Mutating a minibinder against ribonuclease VapC

The target was the bacterial ribonuclease VapC.

Target sequence: MGSTVIYLLDTNTCIQYLTGRSPAVMARFKRVRRVEIALCDVVKAELYYGANKSSRREANLALYERFFSQYVSLPFDGTAAIIYGRLRATLEAVGQPIGPYDLMIAAISLANNLILVTHNVDEFSRVEGLTIEDWEV

Starting binder sequence: RRRRNLTRRGRRERRERIEEAVENFEDQLELYLEALEATKDPKAARELIENIADLFAEFIEILRELQ

Co-folded model of the target and the binder:
């Protein structure tokens, strides 16, 4: 009772917003209230990695830190770890593994009952119980 | 390069593309300006100013292509 968060963004959706490359993503950010959006520490780690590799490292770090300051960031915690372990074992047993970082993001989304926002619908649709939206469409 | 002799549907589509480009430019500029205002790192400030300059150049090119 106190959280109004609905959406968890994946890394690529954040990039589409921060670079302005997707008009659909930009439009969706205007319609959704800021308090309804969460980031997670796995996504932040991927964005920090991208910034540190980039030719404009300091600009990207400053841009991303400003962006991070506007949203709650959810951890990969014990509840997410339990979900992750179950999902990974199940997906591997049926020969449909998902990359570990993506699976951690999915586990955080499930742990918090959020809608995962991603364009990688084919991969994430393999996660049982996960609600997905694609803001690039 | 310029496009001319557009149909009525084509002129409406071009106008919509221009409006969208302006909105995206304004949104992206705001993000860069907020980061510039918040940073205390001179190198970040210089690189953000370069990003803003690139944004203006890209916006001008988009407008030229849509006219």
């Amino acid at each position: 009772m106190g959280s109004t968060v609905i959406y968890l963004l994946d890394t690529n959706t954040c990039i589409q917003y921060l670079t302005g490359r997707s008009p659909a993503v930009m439009a969706r950010f205007k319609r959704v209230r800021r308090v309804e959006i969460a980031l997670c520490d796995v996504v932040k780690a991927e964005l920090y990695y991208g910034a540190n590799k980039s030719s404009r490292r300091e600009a990207n770090l400053a841009l991303y830190e400003r962006f991070f300051s506007q949203y709650v960031s959810l951890p990969f915690d014990g509840t997410a770890a339990i979900i992750y372990g179950r999902l990974r074992a199940t997906l591997e047993a049926v020969g449909q593994p998902i990359g570990p970082y993506d699976l951690m993001i999915a586990a955080i989304s499930l742990a918090n009952n959020l809608i995962l926002v991603t364009h990688n619908v084919d991969e994430f649709s393999r996660v049982e119980g996960l609600t997905i939206e694609d803001w690039e469409v | 390069r310029r496009r001319r002799n557009l149909t009525r549907r084509g002129r409406r589509e071009r106008r919509e593309r221009i409006e969208e480009a302006v909105e995206n430019f304004e949104d992206q500029l705001e993000l860069y300006l907020e980061a510039l205002e918040a940073t205390k790192d001179p190198k970040a400030a210089r690189e953000l100013i370069e990003n803003i300059a690139d944004l203006f150049a890209e916006f001008i090119e988009i407008l030229r292509e849509l006219q």

Every structure and every effect on binding described here was a computed prediction, not a measurement.

Step 1 made D27→Q, E47→D and N51→F in the binder, and the predicted consequence for complex formation was a loss. Position 27 traded a salt bridge with target K30 for a hydrogen bond to target Y17. The shorter D47 lost the hydrogen bonds to the backbone of target E58 and A59, while F51 lay against target R56 without hydrogen bonding to it. Giving up these polar contacts probably outweighed the new packing, and the starting design remained the parent sequence.

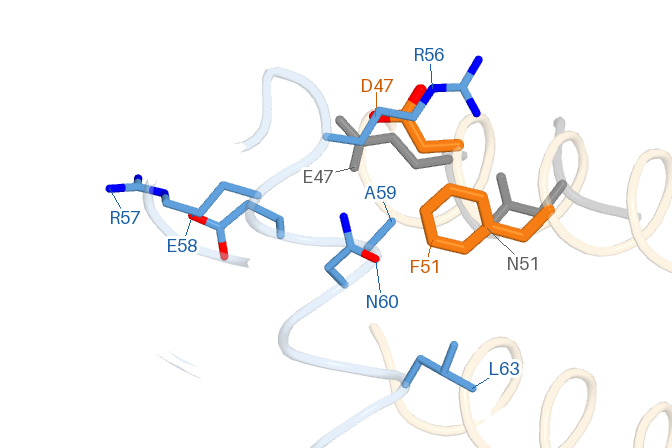
E47→D and N51→F near target R56, E58, A59 and N60, with old side chains gray, new ones orange and target residues blue. Here and below, any dashes link polar atoms that lie close in one sampled model; the text goes by what most predictions agree on, which may be fewer bonds.

Step 2 tried E23→Q, E50→R and D54→N, which were predicted to reduce binding sharply. E23 had formed a salt bridge with target K30, as E50 and D54 had with target R56. The variant could not be placed reliably, plausibly because it no longer complemented those positive charges.

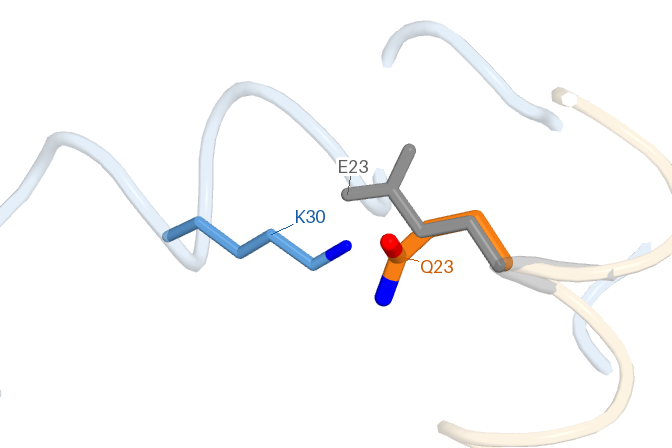
E23→Q beside target K30, with the variant overlaid on the parent's pose.

Due to E23→K, E34→T and N51→F in step 3, the modelled interaction was badly undermined. The old side chains had made salt bridges with target K30 and R66 and a hydrogen bond to target R56. No dependable pose emerged, though a lysine facing target K30 would be expected to turn attraction into repulsion.

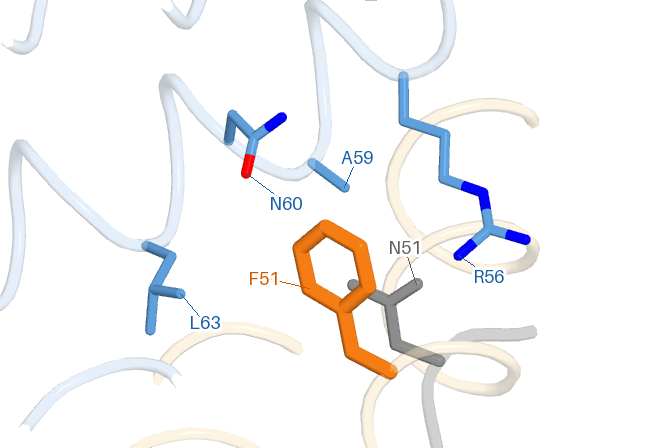
N51→F near target R56, A59, N60 and L63.

In step 4, the variant with E20→W, K43→H and N51→Y was predicted to be roughly affinity-neutral. W20 settled against target P23, while H43 only grazed target E58. Y51 packed against target R56 and A59 and hydrogen bonded to target N60 instead of R56. Gains and losses may have cancelled, and the parent sequence was kept.

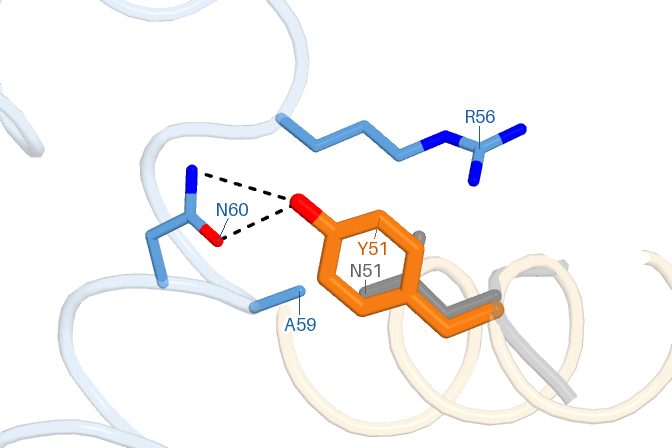
N51→Y near target R56, A59 and N60.

Step 5 introduced N24→D and A38→E, and computed affinity worsened greatly. N24 had only brushed target P23, and A38 had no lasting contact. The variant lacked a trustworthy pose, which those sparse contacts did not explain.

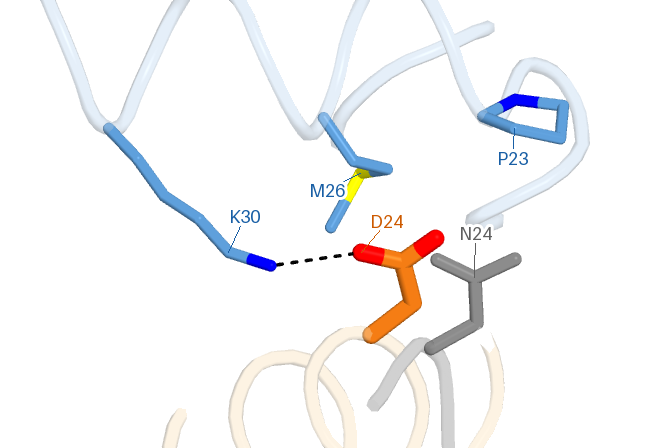
N24→D near target P23, M26 and K30.

With L31→F and L48→I in place in step 6, predicted binding fell. Position 31 moved from target Y17 to target L18 and L63, and binder D27 came away from target M26. I48 still touched target A59. Both mutations preserved hydrophobic character, suggesting that side-chain shape mattered too.

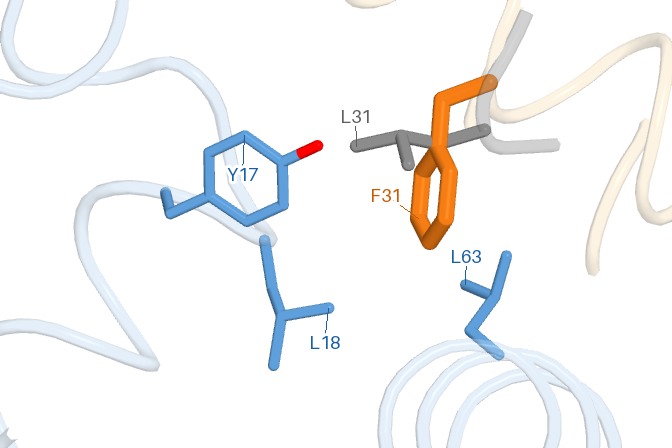
L31→F among target Y17, L18 and L63.

Step 7 paired D41→S with I60→V, and the computed result for complex formation was a loss. Serine removed a negative charge close to target E58 but scarcely reached that residue, and binder position 60 had no steady contact before or after. Binder N24 gained contact with target M26, while binder A35 left target L63. Relieving the repulsion was apparently not enough in this pairing.

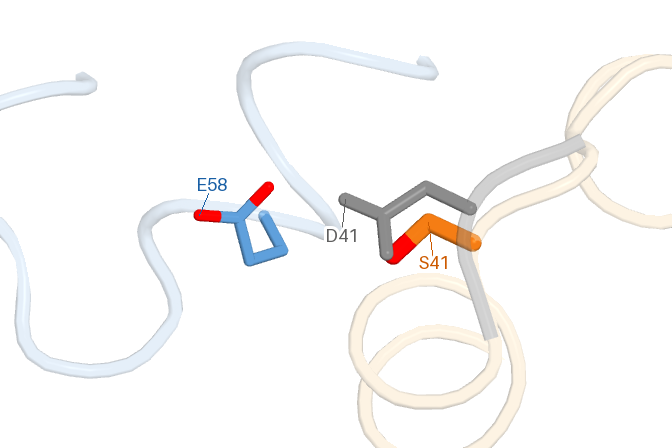
D41→S beside target E58.

Step 8 tried Y32→E and A35→S, and the prediction was much reduced binding. Both original residues had rested on target L63. The variant found no reliable placement, perhaps because a carboxylate and a hydroxyl make poor covers for a leucine.

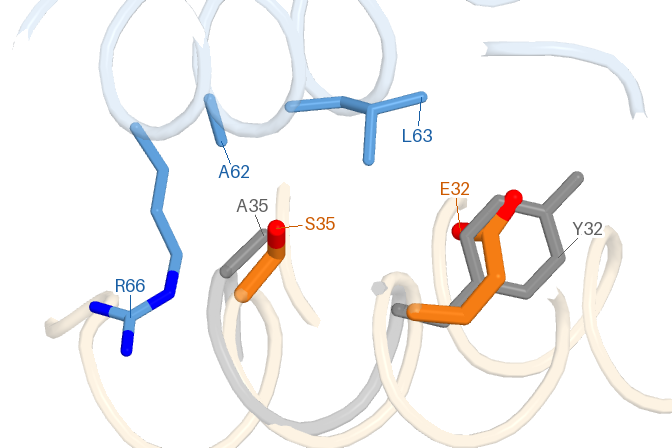
Y32→E and A35→S near target A62, L63 and R66.

Owing to E23→Q, K43→H and L48→V in step 9, the predicted interaction was severely weakened. The parent's side chains had supplied a salt bridge to target K30 and packing against target E58 and A59. K43→H had been tolerated in step 4, which cast suspicion on the other mutations, but there was no credible pose to inspect.

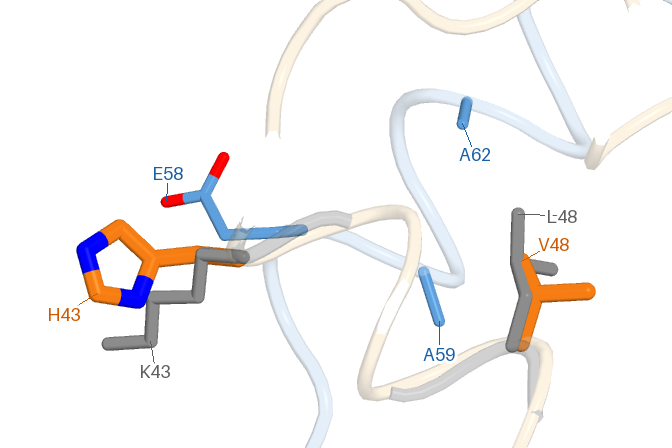
L48→V and K43→H near target E58, A59 and A62, overlaid on the parent's pose.

In step 10, the variant with Q28→L and D41→S was predicted to be strongly affinity-enhancing. Where Q28 had touched target T19, L28 nestled against target Y17, L18 and M26. S41 replaced the like-charge pairing with target E58 by a hydrogen bond. Binder L31 shifted from target Y17 to target L63 and R66, and binder E23 lost its salt bridge with target K30. Covering a hydrophobic patch and easing a repulsion could both have helped, although neither mutation was tested alone and D41→S had been part of a loss in step 7. This variant became the parent sequence.

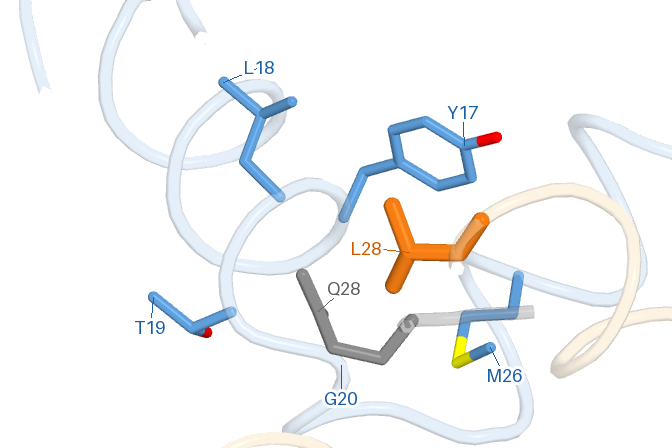
Q28→L near target Y17, L18, T19 and M26.

Step 11 introduced L48→R and E50→R, and predicted affinity worsened markedly. R48 still lay against target A59, but position 50 exchanged its salt bridge with target R56 for packing and a backbone hydrogen bond. Binder K43 and A44 lost contacts with target E58, and binder E47 came close to that like charge. Extra positive charge probably sat poorly beside target R56.

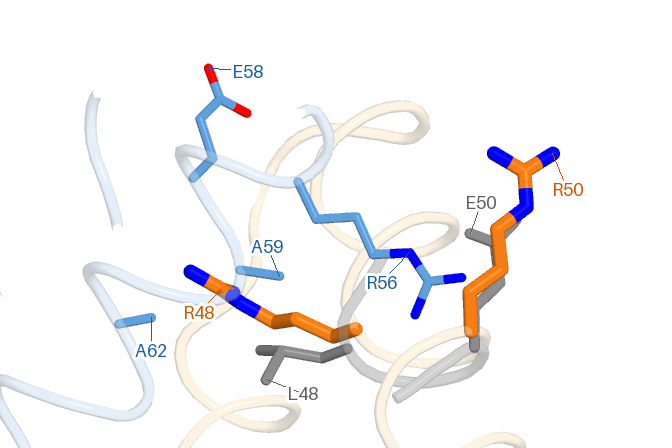
L48→R and E50→R near target R56, E58 and A59.

With N24→Y, L28→F and Y32→F in place in step 12, modelled binding fell steeply. N24 and L28 had both touched target M26, and Y32 had hydrogen bonded to the backbone of target L18. The pose became uncertain. Larger rings may have crowded the patch, and F32 lacked tyrosine's hydrogen-bonding hydroxyl.

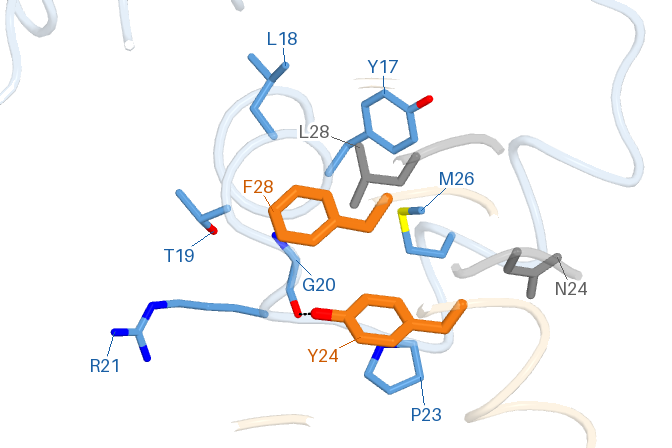
L28→F and N24→Y near target Y17, L18, P23 and M26.

Step 13 combined E19→R, N24→D and S41→N, and the predicted consequence for complex formation was a gain. D24 kept the contact with target M26 and added target A27, and binder A35 regained target L63. Position 19 still had no steady contact, and N41 gave up the hydrogen bond to target E58. These small shifts singled out no cause, and N24→D had accompanied a large loss in step 5, so context seemed to matter. All three mutations passed into the parent sequence.

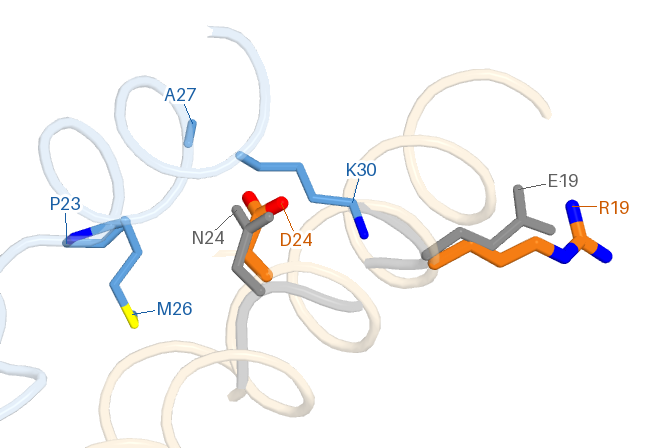
N24→D and E19→R, shown with target P23, M26, A27 and K30.

Step 14 tried F25→M, L31→F and D54→A, which were computed to reduce binding drastically. F25 had only skimmed target M26, but L31 had fitted against target L63, R66 and F67, and D54 had formed a salt bridge with target R56. No convincing pose remained. As in step 6, phenylalanine may have been too bulky at position 31, this time with a charge pair removed as well.

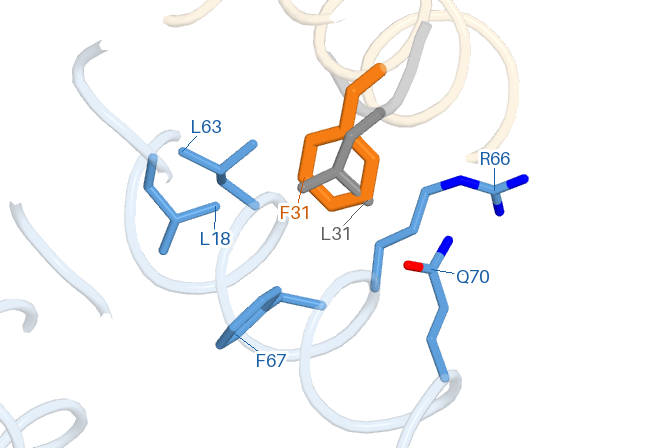
L31→F near target L63, R66 and F67.

Due to D24→M and E47→M in step 15, the predicted interaction was heavily undermined. M24 kept the contacts with target M26 and A27 and added target K30. M47 still touched target R56, but its side chain could not replace the hydrogen bonds to the backbone of target E58 and A59. Step 1 had lost the same bonds, suggesting that both the reach and the carboxylate of glutamate mattered.

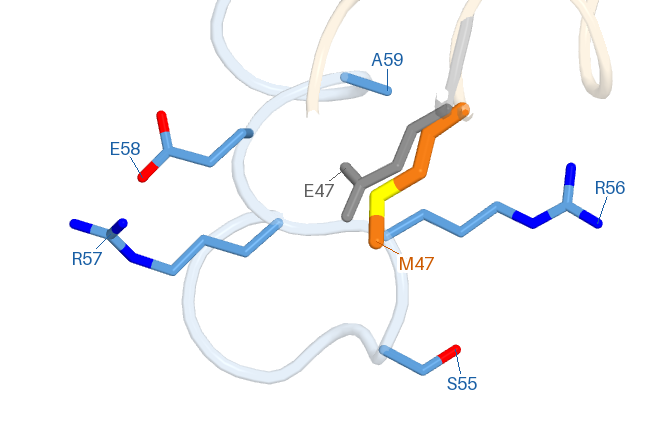
E47→M near target R56, E58 and A59.

In step 16, the variant with D24→M, F25→I and A35→W was modelled as strongly affinity-reducing. D24 had lain against target M26 and A27, F25 had been marginal, and A35 had sat against target L63 and R66. Tryptophan may not have fitted the space of an alanine, though the pose was too uncertain to tell.

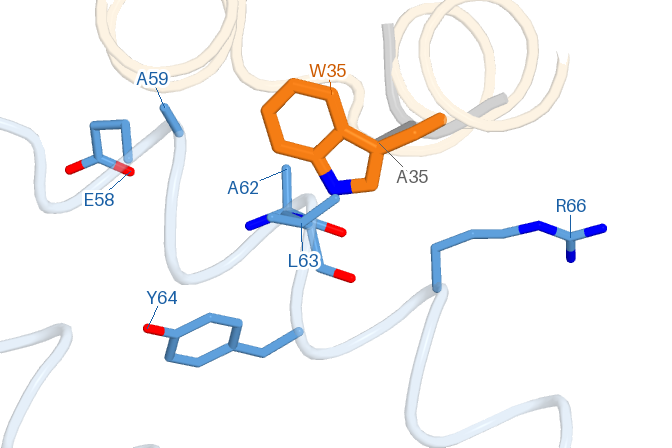
A35→W near target A62, L63 and R66, overlaid on the parent's pose.

Step 17 introduced D24→I and N51→K, and expected affinity worsened greatly. D24 had contacted target M26 and A27, and N51 had hydrogen bonded to target R56 and N60. The variant had no reliable placement, possibly because lysine brought a positive charge next to that arginine.

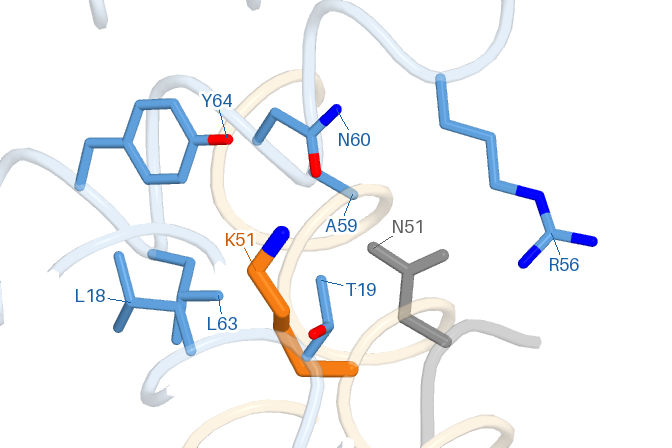
N51→K near target R56, A59 and N60, overlaid on the parent's pose.

With F25→S and D27→L in place in step 18, predicted binding fell. S25 made no steady contact, and the binder took a different pose, with L27 against target L63, R66 and F67. The lost salt bridge between D27 and target K30 may have helped hold the helix in register.

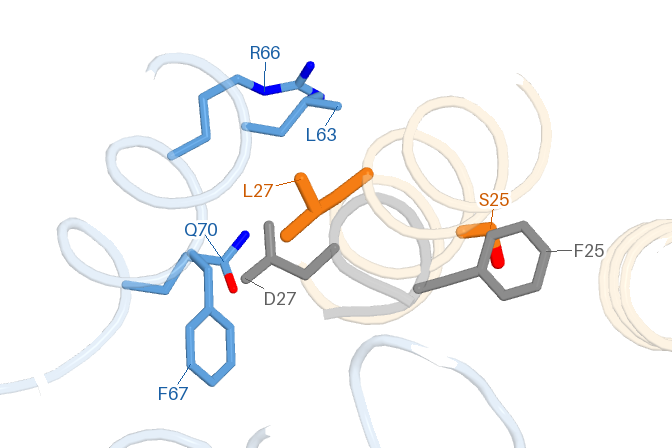
D27→L and F25→S, shown with target L63, R66 and F67 and the old binder overlaid on the new pose.

The best design overall came from step 13 and was predicted to bind far better than the start. It differed from the starting binder by E19→R, N24→D, Q28→L and D41→N.

Final binder sequence: RRRRNLTRRGRRERRERIREAVEDFEDLLELYLEALEATKNPKAARELIENIADLFAEFIEILRELQ

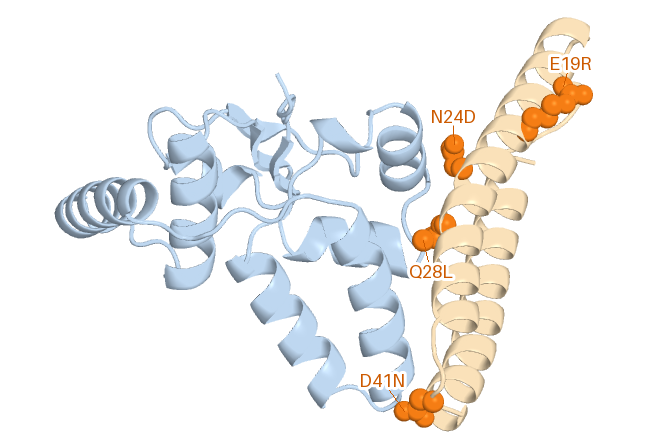
The whole final complex, with the target pale blue, the binder pale orange and the side chains that differ from the start as orange spheres.

On the binder's first helix, the predictions favored a closely fitted hydrophobic center: leucine at 28 against target Y17 and L18, leucine at 31 against target L63, R66 and F67, tyrosine at 32 bonding to the backbone of target L18, and a small alanine at 35 beside target L63. Acidic residues flanked this center, with D27 pairing with target K30 and E34 with target R66.

On the second helix, they favored glutamate at 47 to reach the backbone of target E58 and A59, leucine at 48 against target A59, and acidic or neutral hydrogen-bonding side chains at 50, 51 and 54 around target R56. The better designs also had a neutral residue at loop position 41, near target E58. Since mutations always came in groups, these preferences remained inferences. The predictions went against variants that put larger rings at 28, 31 or 35, placed positive charge near target R56 or K30, made the cover over target L63 more polar, or gave up the polar contacts of binder D27 and E47.